The target is endoribonuclease YbeY from the Patescibacteria group.

Target sequence: MNSLWEKLKNRVLGRKYDLSLFFLPEKEMRRLNSTYRKKDYPANVLSFPLSKTAGEILINSFYKRKVKASTYLFIHSLLHLKGLGHGKRMSETETRMLRAIYPERYEAIMKEFFVSE

Starting nanobody, numbered sequentially along the chain: EVQLVESGGGVVQPGGSLRLSCAASGFVRRIKYVYWYRQAAGIERELIASIDILDIINYVDSVKGRFTISRDNSENTMYLQMNSLRAEDTGLYYCTAYVRTGRSRLRLIEEYWGQGTLVTVSS

Here is the predicted structure of the unmutated complex.
């Protein structure tokens, strides 16, 4: 776990939030996505709030060594755990956070994950 | 370093019972998710039982009603109770688990695998 991801987590969820992070194989991400979201494709990331102060983020292991992509997925998941849904506020917040880390690449990174709802 | 060690395999007659254990050694704070796999000779490894992120338990049809998966975090051990054993249950049984090892408020939870324990069901 790198210090950047800890800073992001603390900024969004607070230092006392207990966050567990997992990289799961594609088959398990597909199974969980089907079971809990009723979608028949492998999720890139899933987030599970366990309480007001604890949660879990599951990332498709395809992204384990793709640092820029997994950082975007992590930010996206943090915002969901904070309670943001899809919409303008979430889009603007994740863009601002990702741009602060990758000022030249943030648009390209986000475009890789643009998926119509 | 965390290691998972399976035990409880052996030779048993059809209709018999065995209890497999999978003990986590090393610095373990919590066992999160549990998966049991079975591998018969010449066949790919098959997931047969699991406890998932929301503590929902799943079994494949061939073991449903006969096998029971459980977890004991006070002993850092996972179990597979196998009843009404059949010849087709013969194989190498592996556990895997995602294990929390530290006190950090942000922690990567890593997957660990055991070496396997052999179950032979024969008359």
């Amino acid at each position: 776990m790198n210090s950047l991801w800890e800073k992001l987590k603390n900024r969004v969820l607070g230092r006392k939030y207990d966050l567990s992070l997992f990289f799961l194989p594609e088959k398990e991400m597909r199974r969980l996505n089907s079971t809990y979201r009723k979608k028949d494709y492998p999720a890139n990331v899933l987030s599970f709030p366990l309480s007001k102060t604890a949660g879990e983020i599951l990332i498709n292991s395809f992204y384990k060594r793709k640092v820029k992509a997994s950082t975007y997925l992590f930010i996206h998941s943090l915002l969901h755990l904070k309670g943001l849904g899809h919409g303008k506020r979430m889009s603007e917040t994740e863009t601002r956070m990702l741009r602060a880390i990758y000022p030249e690449r943030y648009e390209a990174i986000m475009k890789e994950f643009f998926v119509s709802e | 370093e965390v290691q998972l060690v399976e035990s409880g395999g052996g030779v048993v007659q059809p209709g018999g019972s065995l209890r497999l254990s999978c003990a986590a050694s090393g610095f373990v704070r919590r066992i999160k998710y549990v998966y049991w796999y079975r591998q018969a000779a010449g066949i790919e490894r098959e997931l047969i039982a699991s406890i998932d992120i929301l503590d929902i338990i799943n079994y494949v049809d061939s073991v449903k009603g006969r096998f029971t998966i459980s977890r004991d975090n006070s002993e850092n051990t996972m179990y597979l109770q196998m009843n009404s054993l059949r010849a087709e249950d013969t194989g190498l049984y592996y556990c895997t688990a995602y294990v929390r090892t530290g006190r950090s408020r942000l922690r990567l939870i890593e997957e660990y695998w055991g070496q396997g324990t052999l179950v032979t069901v024969s008359s």

All structures and outcomes here are computed predictions, not measurements, and real binding may differ.

## Variant 1: I109P

Carrying I109P, the binder is predicted to bind worse than the starting design. In CDR3, I109 rests against target S20 and F22 and forms a backbone hydrogen bond with L21 in the same target strand. The proline variant has no reliably modelled binding mode. Proline lacks an amide hydrogen and restricts the backbone, so it probably disrupts this strand pairing.

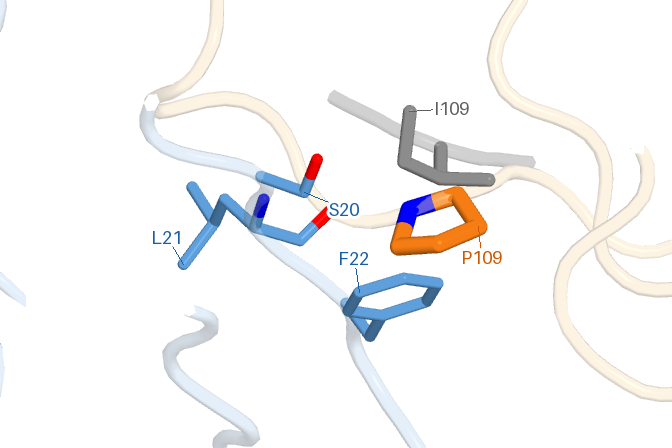
I109P overlaid on the earlier design's pose, with the old side chain in gray, the new one in orange and target S20, L21 and F22 in blue. The close-ups each come from a single predicted structure, whose polar contacts are dashed; the text follows the consensus of the predictions, so the two can differ.

## Variant 2: S50W

Against the target, the S50W form is predicted to perform better than the starting design. S50 in CDR2 makes no persistent contact, whereas tryptophan reaches R31 on a target helix. The broad indole ring plausibly offers the long arginine side chain a surface that serine cannot. Binder R107 also gains contact with target S20. S50W is carried forward.

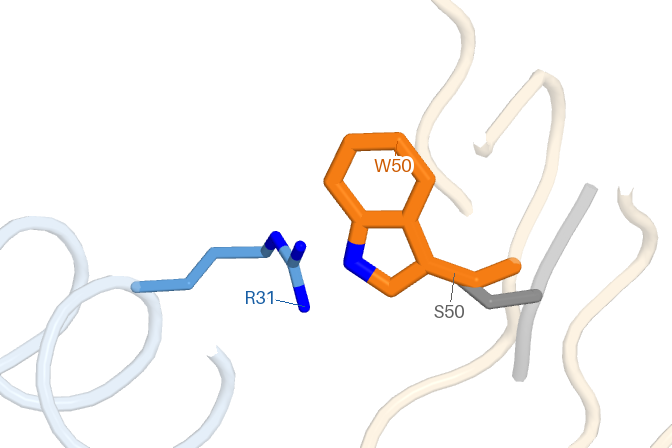
S50W beside target R31.

## Variant 3: I53W

As for I53W, the binder ends up with far worse predicted binding than the best design so far. I53 in CDR2 sits among target F22, F48, E56 and L58, a largely hydrophobic patch of strand residues. With tryptophan, the binder cannot be placed with confidence, which suggests that the ring is too large for this space.

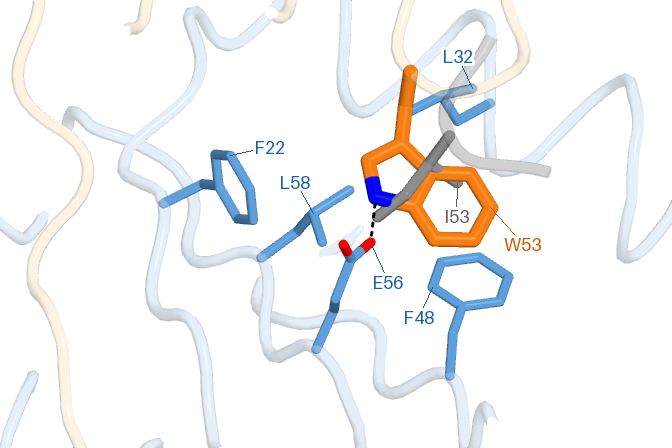
I53W among target F22, L32, F48, E56 and L58.

## Variant 4: R105N and L106I

Carrying R105N and L106I in CDR3, the binder is expected to bind worse than the best design so far. Binder R105 hydrogen-bonds to the backbone of target K16 and pairs its own backbone with L19. Binder L106 nestles among target M1, W5, E6, L19 and F74. The variant's placement is uncertain. Asparagine's shorter reach or isoleucine's different branching could be responsible, and the pair does not separate them.

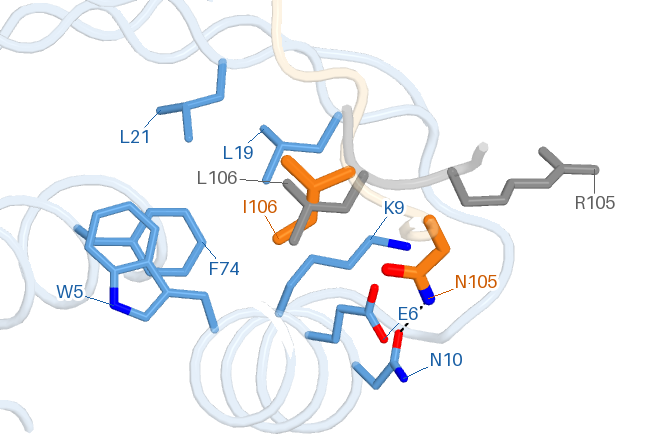
R105N and L106I near target W5, E6, K9, L19 and F74.

## Variant 5: Y33F and R105I

Against the target, the form with Y33F and R105I is predicted to perform worse than the best design so far. Y33 in CDR1 lies against target F22 and L24, and phenylalanine keeps its ring but lacks the hydroxyl. Isoleucine at binder position 105 cannot supply arginine's side-chain hydrogen bond to target K16. No dependable complex emerges, so the cost of each mutation remains unclear.

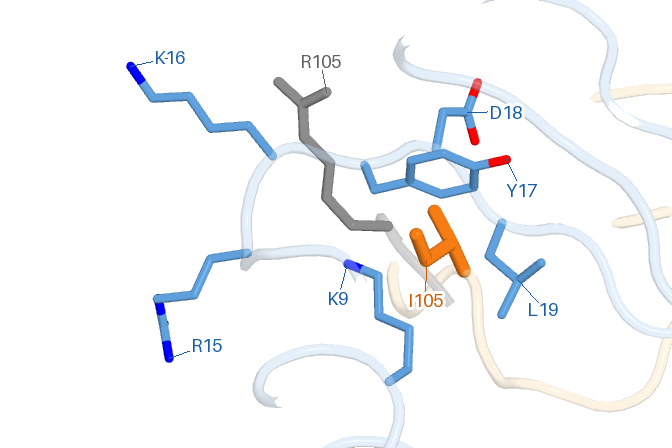
R105I near target K9 and the stretch from R15 to L19.

## Variant 6: I53V and I109V

With I53V and I109V, the binder ends up with far better predicted binding than the best design so far. Binder V53 keeps contact with target F48 and L58 but no longer reaches F22 or E56, while V109 retains the contacts of I109. Binder R100 gains a hydrogen bond to target S20, and binder R107 loses its interactions with S20 and its salt bridge to target D18.

Smaller hydrophobic side chains may let the loops settle more comfortably, but the contacts do not clearly explain so large a gain. Both mutations are carried forward, with neither credited alone.

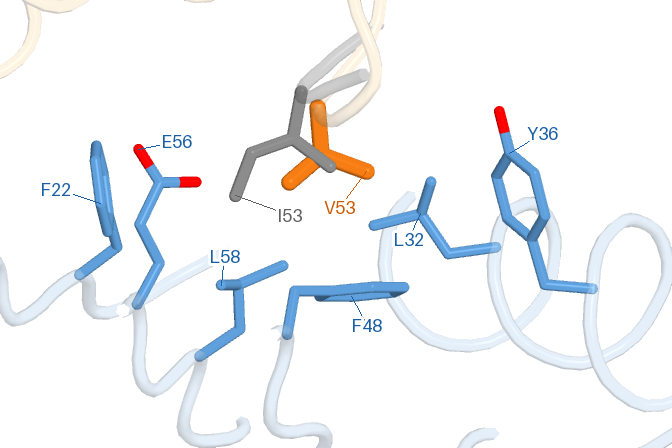
I53V among target F22, L32, Y36, F48, E56 and L58.

## Variant 7: V109K

Carrying V109K, the binder is predicted to bind far worse than the best design so far. Binder V109 lies over target S20 and F22, and the lysine variant has no well-defined placement. Lysine can still form backbone hydrogen bonds, so the likelier problem is a long, charged side chain at a site suited to compact hydrophobic ones.

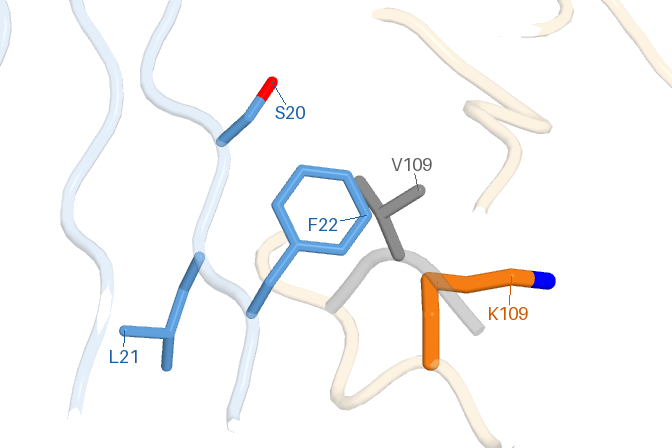
V109K beside target S20, L21 and F22.

## Variant 8: R100H and V109L

Against the target, the form with R100H and V109L is expected to perform on a par with the best design so far. In CDR3, H100 loses arginine's salt bridge to target D18 and hydrogen bond to S20, while L109 preserves valine's contacts. New hydrogen bonds from binder R30 to target S20 and from binder S104 to target E6 may compensate. R100 appears dispensable in this setting, but neither mutation is kept.

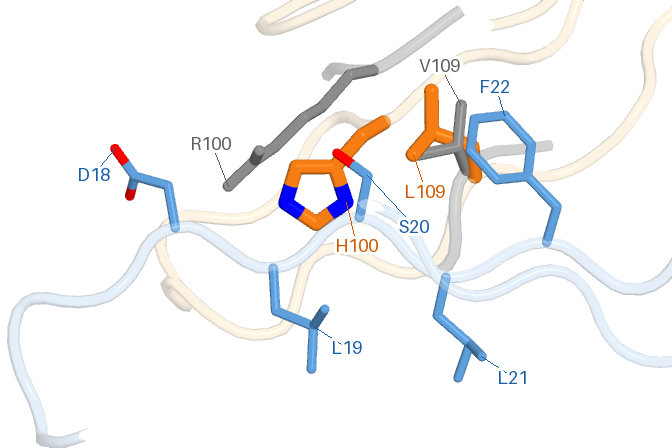
R100H and V109L along target D18 to F22.

## Variant 9: Y33R and R105K

As for Y33R and R105K, the binder ends up with about the same predicted binding as before. Binder R33 still touches target F22 and L24, trading tyrosine's hydrogen bond to E56 for a salt bridge to E28. Binder K105 keeps the backbone pairing with target L19 and contact with D18, but loses K16 and Y17. Retaining a positive charge near D18 may make this substitution tolerable. Neither mutation is kept.

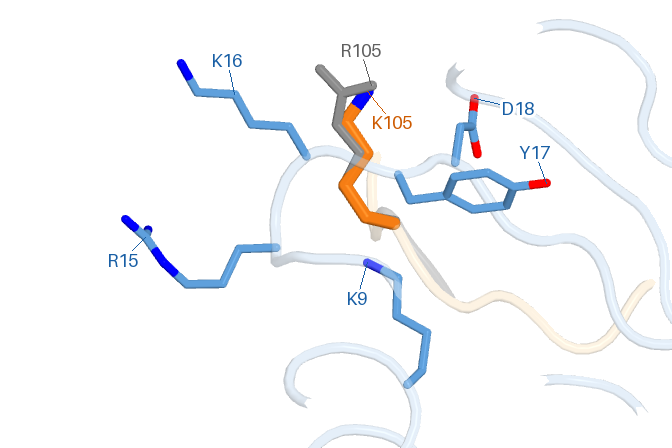
R105K near target K9, R15, K16, Y17 and D18.

## Variant 10: L108G

Carrying L108G, the binder is predicted to bind far worse than the best design so far. L108 in CDR3 covers target L21 and F23, and without its side chain the complex is not reliably modelled. Glycine removes hydrophobic contact and probably also loosens the segment that pairs with the target strand.

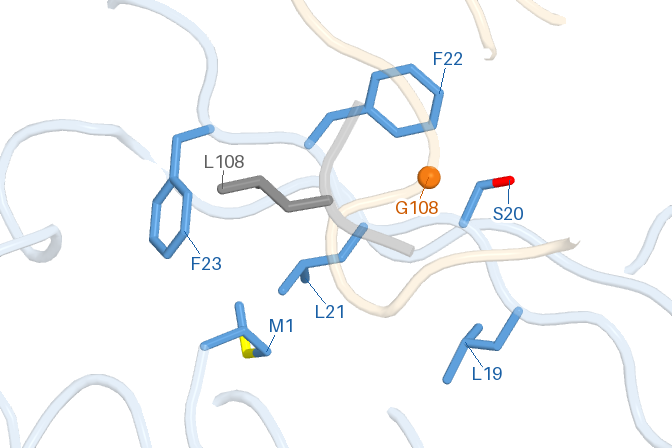
L108G overlaid on the earlier design's pose, with target M1 and L19 to F23.

## Variant 11: R30S and S104Y

Against the target, the form with R30S and S104Y is predicted to perform far worse than the best design so far. R30 in CDR1 forms a salt bridge with target D18, which S104 in CDR3 only grazes. Neither replacement makes a lasting contact, although binder V53 gains one with target E56. The lost charge pair is a plausible cause, but the bulky tyrosine could also disturb CDR3.

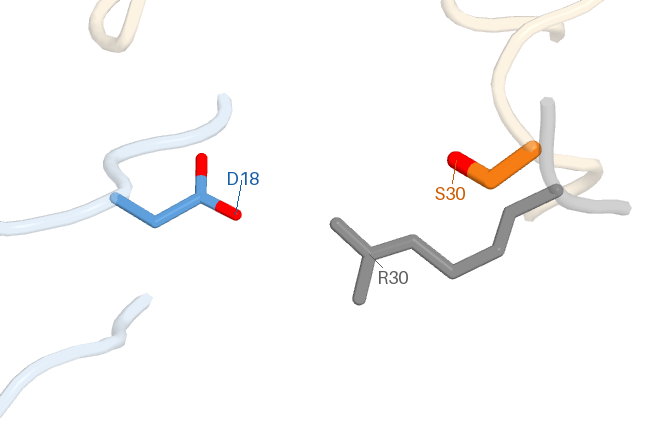
R30S beside target D18.

## Variant 12: D52I and V109P

With D52I and V109P, the binder ends up with far worse computed binding than the best design so far. D52 in CDR2 touches and hydrogen-bonds to target Y36, while binder V109 pairs with the backbone of target L21. The variant cannot be positioned reliably. Proline probably interferes with strand pairing, as inferred for variant 1, and losing aspartate's hydrogen bond may add to the cost.

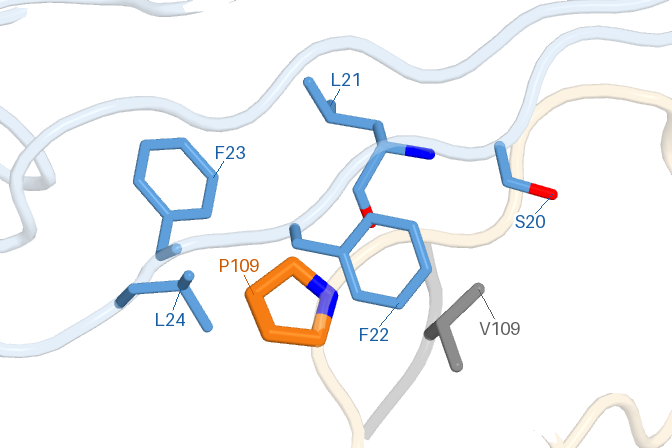
V109P overlaid on the earlier design's pose, with target S20 to L24.

## Variant 13: D52W and R105F

Carrying D52W and R105F, the binder is expected to bind far worse than the best design so far. The original side chains hydrogen-bond to target Y36 and the K16 backbone, respectively, and the variant's contacts are too uncertain to describe. Both mutations replace a charged group with an aromatic ring, so lost polar interactions or crowding at either site could be responsible.

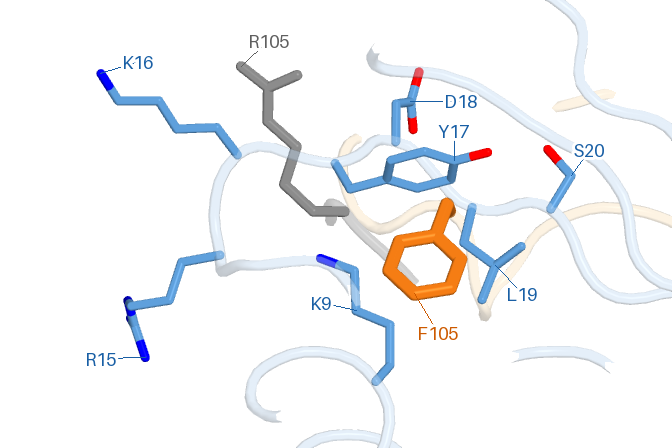
R105F overlaid on the earlier design's pose, with target K9 and R15 to S20.

## Variant 14: Y35R and L108F

Against the target, the form with Y35R and L108F is predicted to match the best design so far. In CDR1, R35 replaces tyrosine's hydrogen bond to target E28 with a salt bridge. Binder F108 keeps target L21 and F23 and also reaches W5. Elsewhere, binder Y33 exchanges contact with target F22 for E28, and binder L106 gains target L21. Both replacements seem to preserve their position's role, and neither is kept.

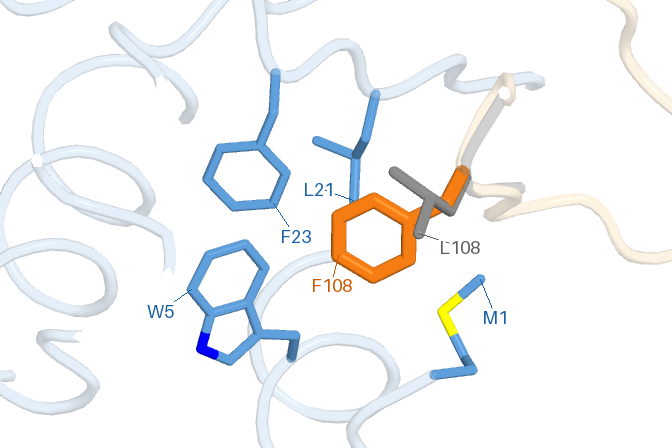
L108F near target M1, W5, L21 and F23.

## Variant 15: K32P and L108E

As for K32P and L108E, the binder ends up with worse predicted binding than the best design so far. In CDR1, P32 still touches target F22 but loses lysine's salt bridge to E56, which pairs with binder R30 instead. Binder E108 keeps target F23, loses L21 and forms a salt bridge with K64. Binder V53 also loses target L58. The new charge pairs apparently do not offset these losses, though neither mutation is isolated.

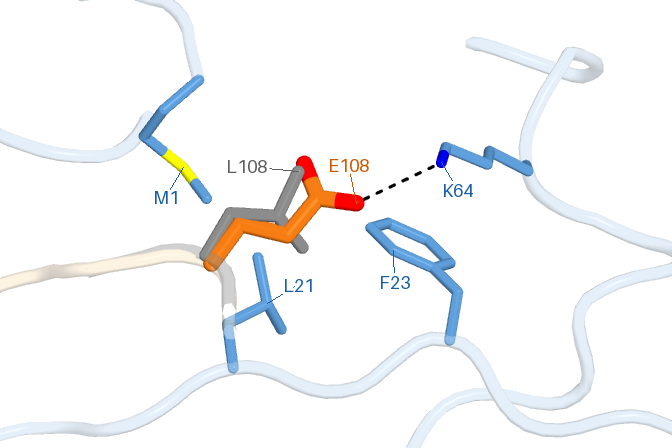
L108E near target M1, L21, F23 and K64.

## Variant 16: Y33S and I56R

Carrying Y33S and I56R, the binder is predicted to bind far better than the best design so far. Binder S33 gives up tyrosine's contacts with target F22, L24 and E56. In CDR2, I56 only brushes target Y36, whereas R56 lies against both T35 and Y36. Binder D52 and V53 gain target L32, and V53 exchanges F48 for F22.

A smaller residue at 33 and a longer one at 56 may together seat CDR2 better on the target helix, but their separate contributions are unknown. Both mutations are carried forward.

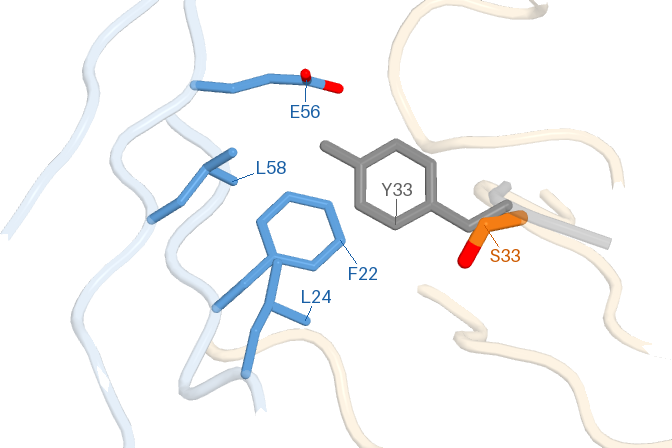
Y33S near target F22, L24, E56 and L58.

## Final design

The best design overall is variant 16, which carries Y33S, S50W, I53V, I56R and I109V and is predicted to bind far better than the starting nanobody.

Final sequence: EVQLVESGGGVVQPGGSLRLSCAASGFVRRIKSVYWYRQAAGIERELIAWIDVLDRINYVDSVKGRFTISRDNSENTMYLQMNSLRAEDTGLYYCTAYVRTGRSRLRLVEEYWGQGTLVTVSS

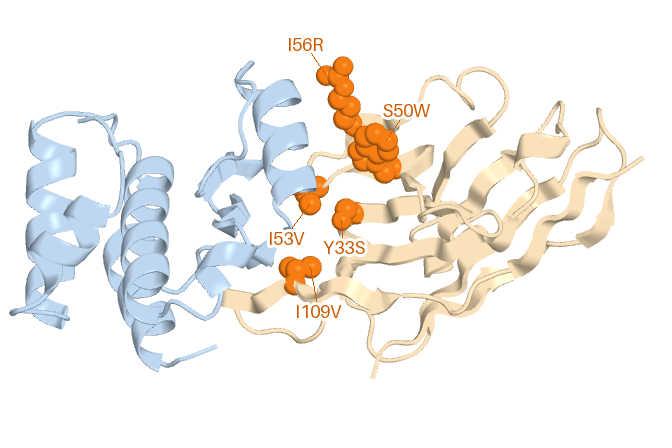
The final complex, with the target in pale blue, the binder in pale orange and the side chains that differ from the start as orange spheres.

## What the predictions favor

The predictions favor a CDR3 whose backbone pairs with target L19 and L21 through binder positions 105, 107 and 109. Hydrophobic side chains support this pairing: leucine at 106 near target W5 and F74, leucine or phenylalanine at 108 over target L21 and F23, and valine or a similar aliphatic residue at 109 against target F22. Arginine or lysine appears to suit 105, although it is only changed alongside other positions.

In CDR2, they favor tryptophan at 50 against target R31 and a small hydrophobic residue at 53. Binder D52, L54 and R56 surround target Y36, though the evidence for 52 and 56 comes from paired mutations and 54 is untested. In CDR1, the best design keeps R30, matches K32 with target E56 and offers target E28 a hydrogen-bond donor at 35. Position 33 can be small, at least alongside R56.

The clearest binder changes to avoid are proline or lysine at 109, glycine at 108 and tryptophan at 53. Paired mutations also argue, less directly, against glutamate at 108 and against removing the charges at 30, 32, 52 and 105.